# Design review: a minibinder against an NHR domain

The target is an NHR domain-containing protein from Osteoglossocephalai.

Target sequence: MTTQHNTGTRPSQELYPPNVCGCHCLGPLSFHKRALGTKVCLSLGGRRVERDRETFQNGLTFSSRPIRVQEKIRLRVECCDQHWHGALRLGFTIIPPSSSGPLFPPPMAIPDLTTTYGYWASTVPSSHLMPGAELRFWVTPRGMLVYEGPNGLRYKLLKGVDVTRPLWAMIDVHGQTRAVLLLGEAHGEFLG

Starting binder sequence: MIDVKKFSIEELDQMIQELEVKVGRKIASPEEVALYQRAVDRRVRKANIEFAKDDPFGPNQLAQ

This is the structural model for those sequences.
């Protein structure tokens, strides 16, 4: 029996779940290759970011493309460093990451970006940030940032995101969180 | 003693960002670390309650 490329027969597939993309998907999500904090490295085709052990900051990242309103951005915490304190930050921007100069991004989303209009970010509860934790966040049509933790509960963390313009996701790999992985959309995901 | 319950979301955000670097570098006093943690916890709870009023159609589960 002969197998096809799109039947999942790829012999060198990654350890992580397939990055599926439904009929309204803008394409797979990865980290922006150029707008990166000075202390991070990308791996796994731009889906994983890891911050240097020497610092708590300089871990800012952005999505490689605009996200859709209601698009659930899924992350897994891959690595933590208890030497540092401080929570992961999640957010959005209307400022294209590619339009910024060579000194972009600054060390931290909060306050280095959020004091400028067009950048919105919030901390995530520190108790959710352990290796293996899966997190989701998105923006609603009314400009609300919603976060879903590993406990399955949803938190409305921020309002006033400008959803009338293209948005990029912001992920600040800060403090106790040292590495995160972007997961694909959960196509056909079922409870349990 | 600082009572975080009196502060607005905006004031809590200011407190968090002022303490962030000291806490991250582990040079904050135990009292400053405790204040930071209380401010983060209160900010999350306050936002979740207050912003539910501004977006009644958004997802809302028991995160209080």
């Amino acid at each position: 029996m002969t197998t096809q490329h799109n039947t999942g027969t790829r012999p060198s597939q990654e350890l992580y779940p397939p990055n599926v993309c439904g009929c309204h998907c803008l394409g797979p999500l990865s980290f922006h290759k150029r707008a990166l904090g000075t202390k991070v490295c990308l791996s796994l085709g731009g889906r994983r970011v890891e911050r240097d052990r020497e610092t708590f900051q300089n871990g800012l990242t952005f999505s490689s493309r605009p996200i859709r309103v209601q698009e659930k951005i899924r992350l897994r915490v891959e690595c933590c460093d208890q030497h540092w304190h401080g929570a992961l930050r999640l957010g959005f921007t209307i400022i294209p990451p590619s339009s910024s100069g060579p000194l972009f991004p600054p060390p931290m989303a909060i306050p280095d970006l959020t004091t400028t209009y067009g950048y919105w970010a919030s901390t995530v509860p520190s108790s959710h940030l352990m290796p293996g934790a899966e997190l989701r966040f998105w923006v609603t049509p009314r400009g609300m940032l919603v976060y879903e933790g590993p406990n399955g509960l949803r938190y409305k963390l921020l309002k006033g995101v400008d959803v009338t313009r293209p948005l990029w996701a912001m992920i600040d790999v800060h403090g106790q969180t040292r590495a995160v992985l972007l997961l694909g959309e959960a196509h056909g995901e079922f409870l349990g | 003693m600082i009572d975080v319950k009196k502060f607005s979301i905006e004031e809590l955000d200011q407190m968090i960002q002022e303490l962030e670097v000291k806490v991250g570098r582990k040079i904050a006093s135990p009292e400053e670390v405790a204040l930071y943690q209380r401010a983060v916890d209160r900010r999350v709870r306050k936002a979740n309650i207050e912003f539910a009023k501004d977006d009644p159609f958004g997802p809302n589960q028991l995160a209080q």

All structures and outcomes here are model predictions, and none has been tested in an experiment.

## The first helix near target Met108

Trial 1. In our computational screen, Val21Gln is predicted to leave binding essentially unchanged. Val21, in the binder's first helix, only grazes target Met108, and the longer, polar glutamine does no more. Elsewhere, binder Asp55 stops resting against target Arg142, at no evident cost. The starting design remains the baseline.

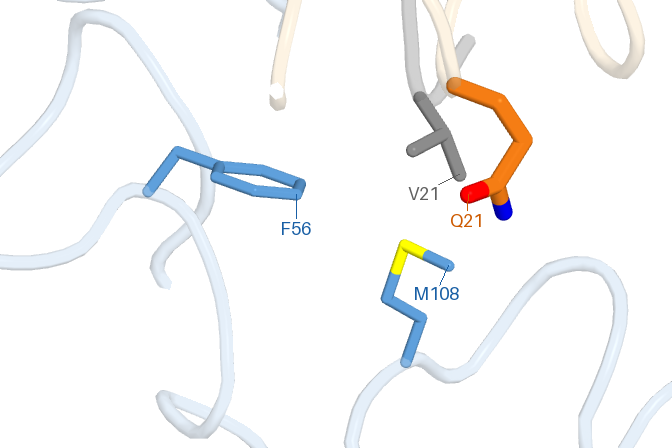
Val21Gln near target Phe56 and Met108, with the old side chain in gray, the new one in orange and target residues in blue. The close-ups each come from a single predicted structure, whose polar contacts are dashed; only those that persist from model to model count as bonds in the text.

## The second helix and the strand around target Lys156

Trial 2. Following Asn48Arg, the modelled complex shows impaired binding. Asn48, in the binder's second helix, lies against target Tyr155 and hydrogen-bonds to the backbone of target Lys156 through both its side chain and its main chain. The variant cannot be placed on the target with confidence. A short amide suits an exposed strand backbone, whereas arginine is probably too long and brings positive charge toward target Arg154 and Lys156. Asn48 stays.

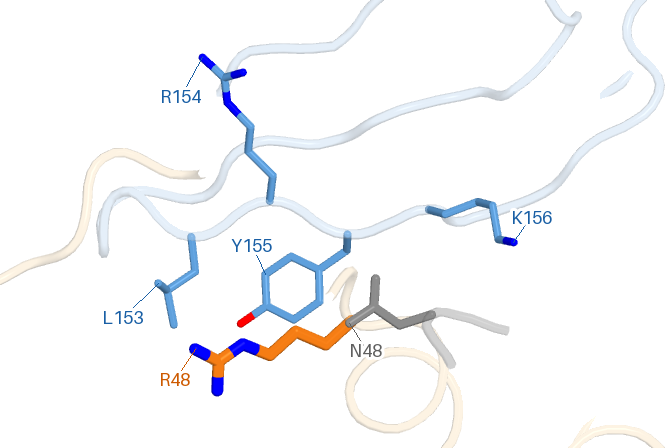
Asn48Arg beside target Leu153, Arg154, Tyr155 and Lys156.

Trial 3. One would expect the Ala47Lys variant to bind more weakly than the baseline. Binder Ala47 sets its methyl group against target Leu157, and with lysine there the model finds no reliable binding arrangement. The likely reason is that the helix runs too close to this hydrophobic side chain to admit a long, charged one. Ala47 is retained.

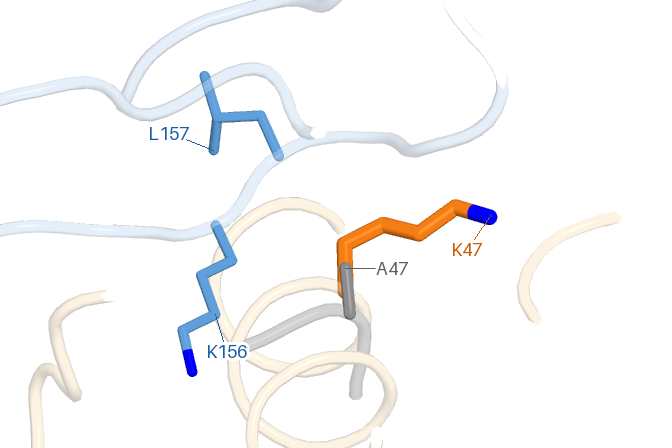
Ala47Lys next to target Lys156 and Leu157.

Trial 4. With Tyr36Phe and Asp55Ala together, predicted binding suffers. Binder Tyr36, in the second helix, only brushes target Gly86 and Ala87. Asp55, in the binder's C-terminal loop, hydrogen-bonds to target Thr140, rests against Arg142 and Met144, and bonds to Lys156 through its backbone. The variant's placement is uncertain. Losing a carboxylate from this basic patch is a plausible cause, but the tyrosine hydroxyl goes too, and the two effects cannot be separated. Neither substitution is kept.

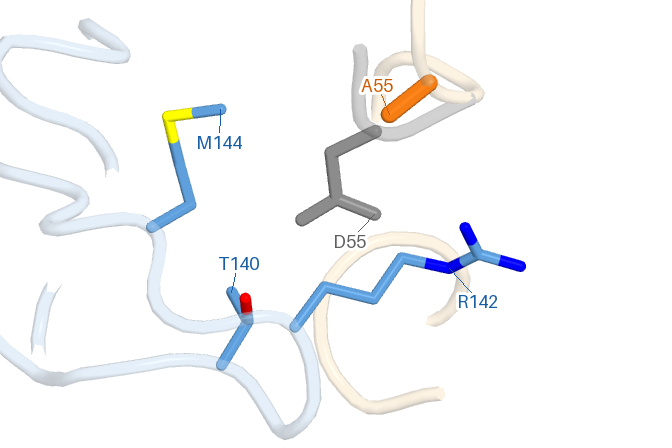
Asp55Ala near target Thr140, Arg142 and Met144, with the variant laid onto the earlier design's pose.

## The target's histidine loop and the binder's tail

Trial 5. If Lys26Arg is introduced, the prediction is no real change in binding. Lys26, in the loop between the binder's helices, leans on target His83 and hydrogen-bonds to its backbone. Arginine preserves both interactions, and its broad guanidinium group adds packing against target Trp84 and a hydrogen bond to His85. The extra contacts bring no clear benefit, perhaps because they compete with water, so the baseline keeps lysine.

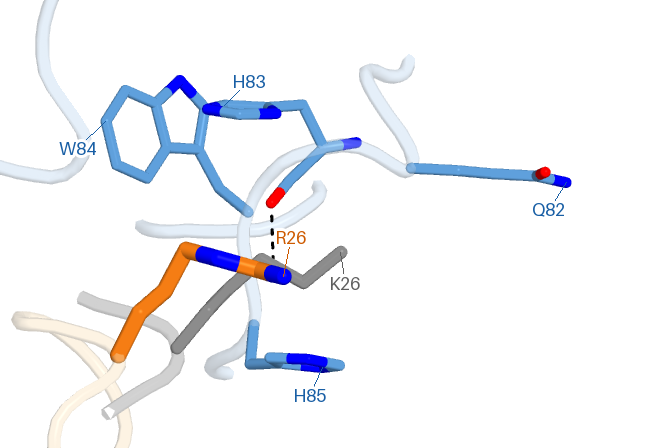
Lys26Arg beside target Gln82, His83, Trp84 and His85.

Trial 6. For Ala63His, predicted binding is on a par with the baseline. Binder Ala63 skims target Leu153 and Arg154, while the larger histidine settles against Leu153. A contact made so near the end of the chain may be too mobile to contribute much. The substitution is not carried forward.

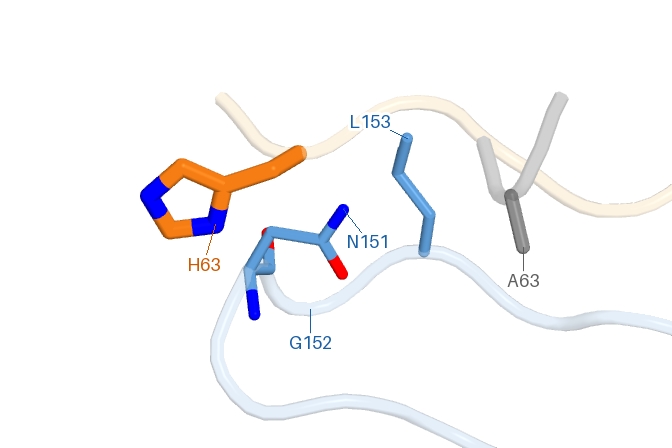
Ala63His near target Asn151, Gly152 and Leu153, with the old binder laid onto the new pose.

Trial 7. The screen predicts that Val23Ala leaves binding about where it was. Val23, late in the binder's first helix, sits against target His85, which alanine can scarcely reach. The valine's small contact therefore seems to contribute little, and the baseline stands.

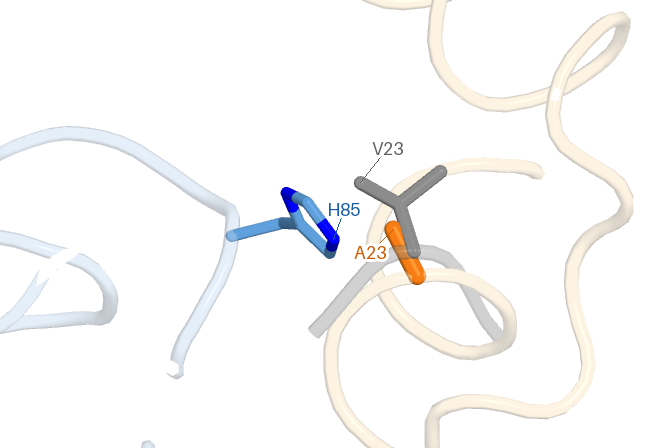
Val23Ala facing target His85.

Trial 8. After Arg25Ala, the modelled complex shows much the same binding. Arg25, at the end of the binder's first helix, rests against target Phe56, and alanine still does. Binder Val40 also gains a contact with target Thr123. Arginine's length and charge appear dispensable here, but removing them offers no advantage, so Arg25 remains.

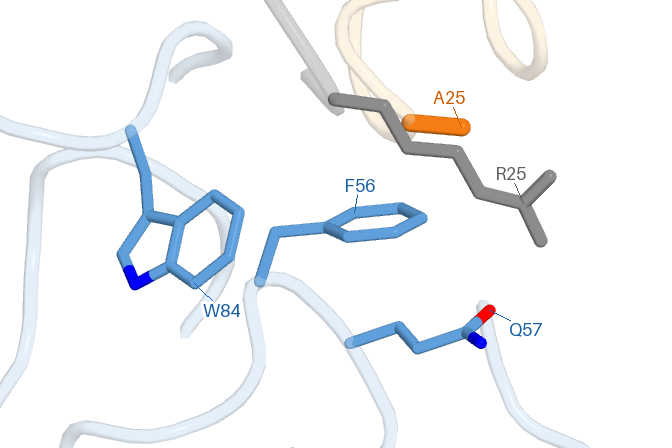
Arg25Ala near target Phe56, Gln57 and Trp84.

## Around target Met144 and the neighbouring strand

Trial 9. The variant combining Val21Tyr and Asp54Trp is expected to bind about as tightly as the baseline. Where binder Val21 grazed target Met108, tyrosine packs against it and hydrogen-bonds to target Asp112; binder Glu20 now reaches Met108 too. In the binder's C-terminal loop, Asp54 gives up a salt bridge to target Lys159, and tryptophan instead covers target Arg142, Met144 and Lys159. The added surface may offset the lost charge pair, or each substitution may be neutral. Neither is adopted.

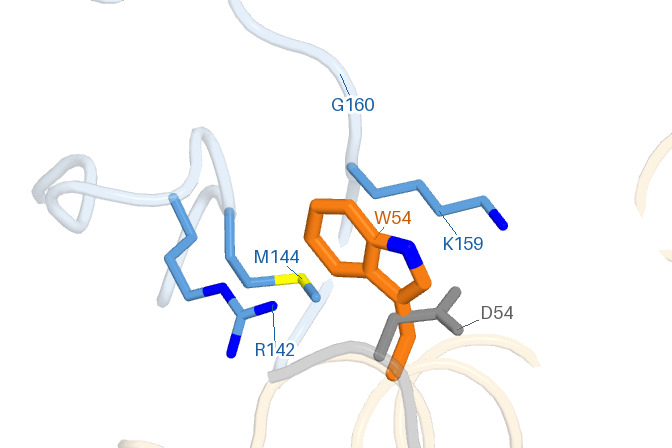
Asp54Trp among target Arg142, Met144, Lys159 and Gly160.

Trial 10. In the case of Gln61Met, computed binding is largely unaffected. Gln61, in the binder's tail, has a marginal contact with target Arg154, whereas the nonpolar methionine lies against target Tyr155. Meanwhile binder Glu20 meets target His174, and binder Arg25 leaves target Phe56. Sulfur against an aromatic ring is often favorable, but it brings no net gain here, and the baseline is unchanged.

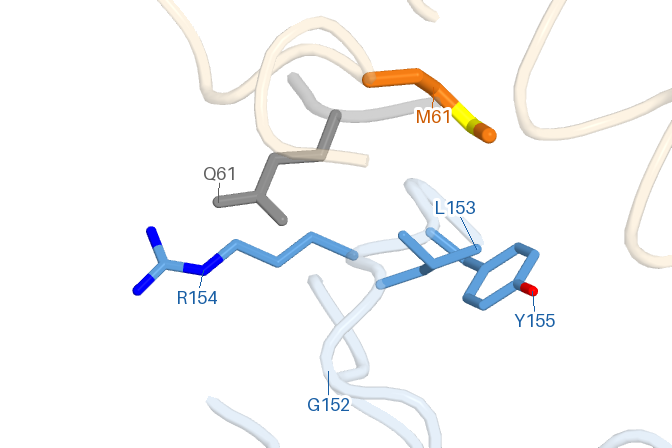
Gln61Met alongside target Gly152, Leu153, Arg154 and Tyr155.

Trial 11. If Phe51Trp is introduced, the predicted verdict is a large improvement in binding. Phe51, at the end of the binder's second helix, nestles among target Met144, Lys156, Leu157, Leu158 and Lys159. Tryptophan keeps all five neighbours and adds a backbone hydrogen bond to target Lys156, as does binder Ala52. Binder Asp55 now packs against target Thr140, and binder Val40 against target Thr123.

Methionine, leucine and the aliphatic stems of lysines offer a broad nonpolar surface. The larger indole ring probably covers it more fully and seats the adjoining backbone better against the strand. This variant becomes the baseline.

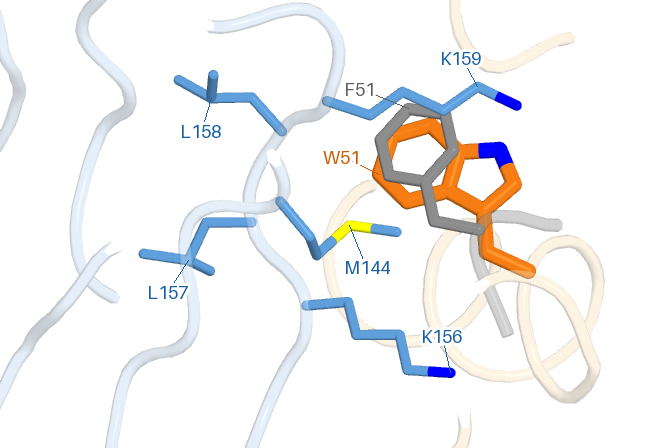
Phe51Trp among target Met144, Lys156, Leu157, Leu158 and Lys159.

## The two flanks of the interface

Trial 12. For Leu62Ala, the computed result is parity with the new baseline. Neither leucine nor alanine holds a lasting contact with the target from this position in the binder's tail. Binder Phe57 trades target Lys156 for Thr140, which suggests that the loop can shift at little cost. Leu62 stays.

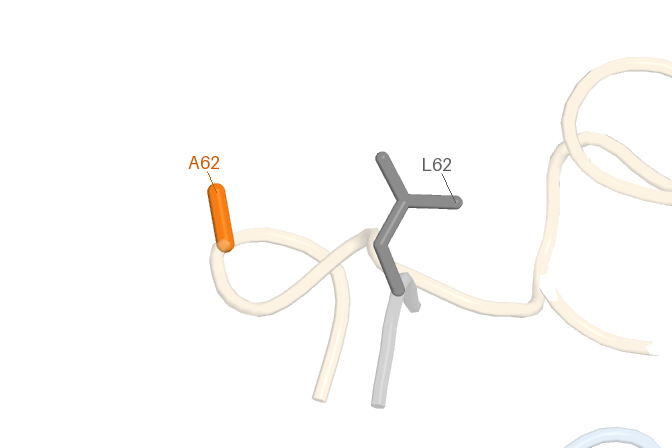
Leu62Ala, with the old binder laid onto the new pose and no target residue close enough to be drawn.

Trial 13. In the screen, Ile9Leu together with Val23Phe is predicted to strengthen binding. Position 9, in the binder's first helix, has no sustained target contact with either side chain. At binder position 23, valine touched only target His85, while phenylalanine extends across His85 and Gly86. Binder Tyr36 gains a hydrogen bond to the backbone of target Ala87, and binder Glu20 gains one to target His174. Binder Asn48 now also packs against target Lys156. In exchange, binder Arg25 leaves target Phe56, and binder Lys26 loses its backbone bond to target His83.

A flat ring suits the surface left open by a glycine, and it may add what the small valine and alanine could not. However, leucine favors helices more than isoleucine does and could help the fold, so neither substitution can take the credit alone. Both enter the baseline.

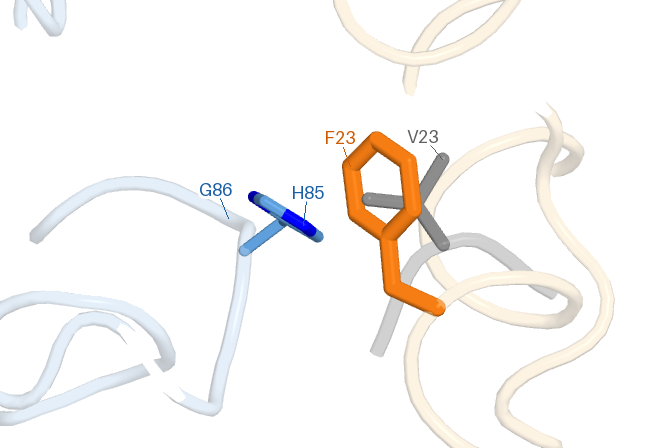
Val23Phe against target His85 and Gly86.

Trial 14. Following Gln37Lys and Pro59Leu, the modelled complex shows similar binding. At position 37 in the binder's second helix, glutamine and lysine alike only just reach target Ser126. Binder Pro59 has no persistent contact in the current baseline, while leucine lies against target Arg154 and Lys156. Binder Phe57, however, loses those same two residues and target Val146. One hydrophobic group seems simply to displace another, and neither substitution is kept.

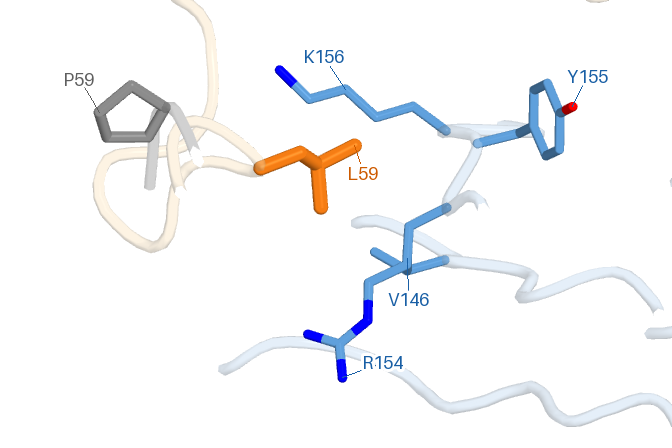
Pro59Leu near target Val146, Arg154, Tyr155 and Lys156, with the old binder laid onto the new pose.

Trial 15. One would expect Leu62Glu to bind about as tightly as the baseline. Binder Leu62 now brushes target Arg154, but glutamate forms no stable contact, despite the opposite charge nearby. As with alanine, the position looks too loosely held for its side chain to matter much. The baseline keeps leucine.

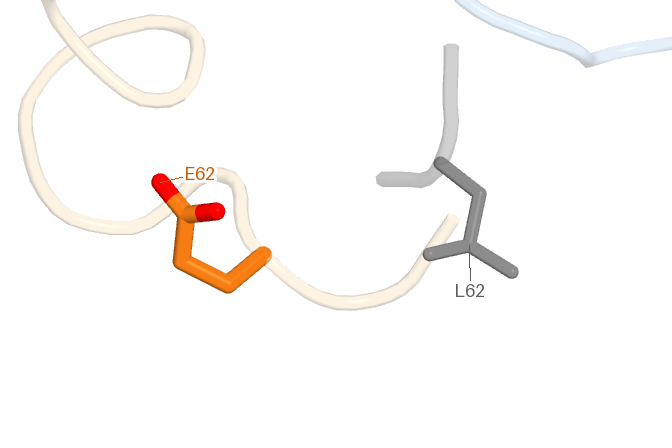
Leu62Glu, with the old binder laid onto the new pose and no target residue near enough to be shown.

## Along the second helix

Trial 16. With Lys46Leu, predicted binding improves. Neither side chain makes steady contact with the target from this position in the binder's second helix. Elsewhere, binder Leu62 settles against target Leu153, and binder Glu20 loses its hydrogen bond to target His174. These contacts do not explain the gain. Leucine may steady the helix, or removing a positive charge may ease the approach to a basic strand. Leu46 joins the baseline.

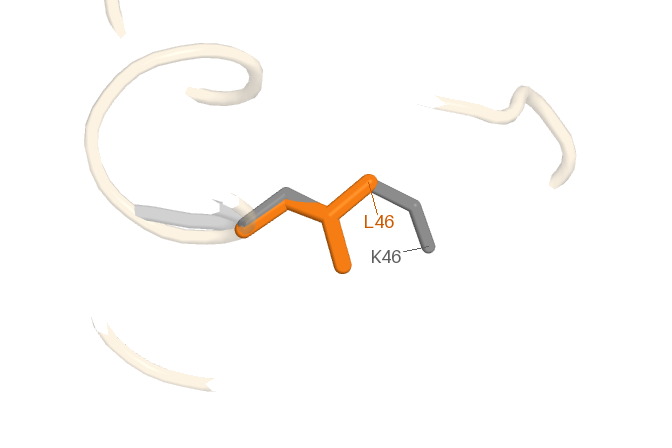
Lys46Leu, with no target residue close enough to be drawn.

Trial 17. If Arg43Ile is introduced, the prediction is a severe impairment of binding. Binder Arg43 reaches from the second helix to hydrogen-bond with the backbone of target Leu157. With isoleucine, the model no longer finds a dependable placement. This short, branched side chain cannot donate that bond and is less suited to a helix, and either shortcoming could contribute. Arg43 is retained.

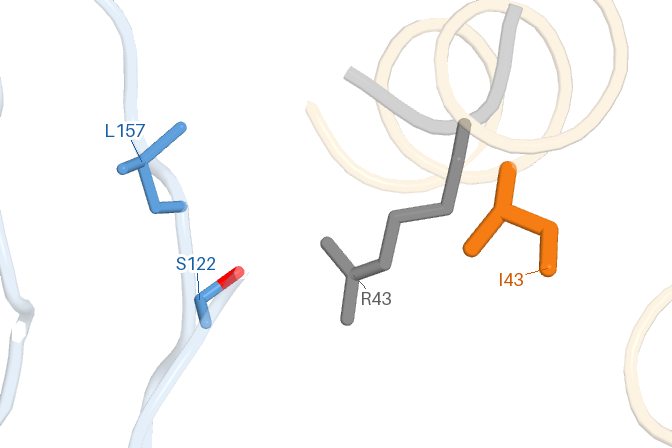
Arg43Ile near target Ser122 and Leu157, with the variant laid onto the earlier design's pose.

## The whole complex

The best design is the baseline from trial 16, carrying Ile9Leu, Val23Phe, Lys46Leu and Phe51Trp. It is predicted to bind far better than the starting design, and its interface is modelled with confidence.

Final binder sequence: MIDVKKFSLEELDQMIQELEVKFGRKIASPEEVALYQRAVDRRVRLANIEWAKDDPFGPNQLAQ

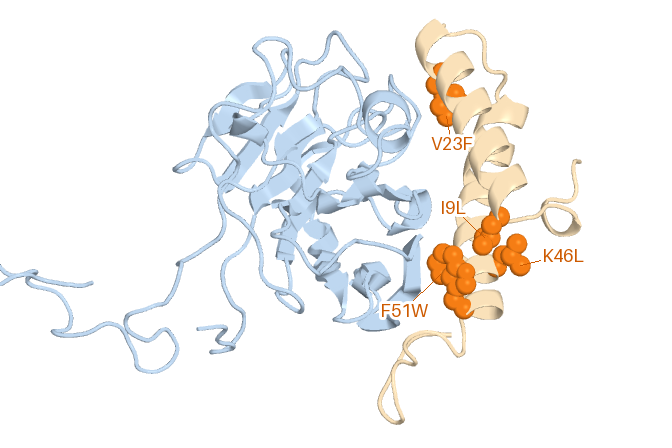
The final complex, with the target in pale blue, the binder in pale orange and side chains that differ from the start as orange spheres.

## What this target wants from a binder

The predictions favor a binder anchored along target Tyr155 to Lys159 and the neighbouring Met144. They call for a large aromatic at binder position 51, with tryptophan well ahead of phenylalanine. Around it, they favor a long hydrogen-bond donor at 43, a small side chain at 47 and a compact amide at 48, with Val44 providing nonpolar cover for target Tyr155 and Leu157. Binder Asp55 and Tyr36 are worth preserving, although they were only changed together.

On the other flank, the modelled interface pairs binder Glu20 with target Arg89 and lays Phe23 over target His85 and Gly86. That aromatic is favored in combination with Leu9. Leucine is also preferred to lysine at binder position 46, for reasons that remain uncertain.

The predictions argue against long, positively charged side chains at binder positions 47 and 48, and most strongly against trading Arg43 for a branched hydrophobe. Extra contacts at binder positions 21 and 26, or in the tail from 59 to 63, bring no clear predicted gain in the variants tried.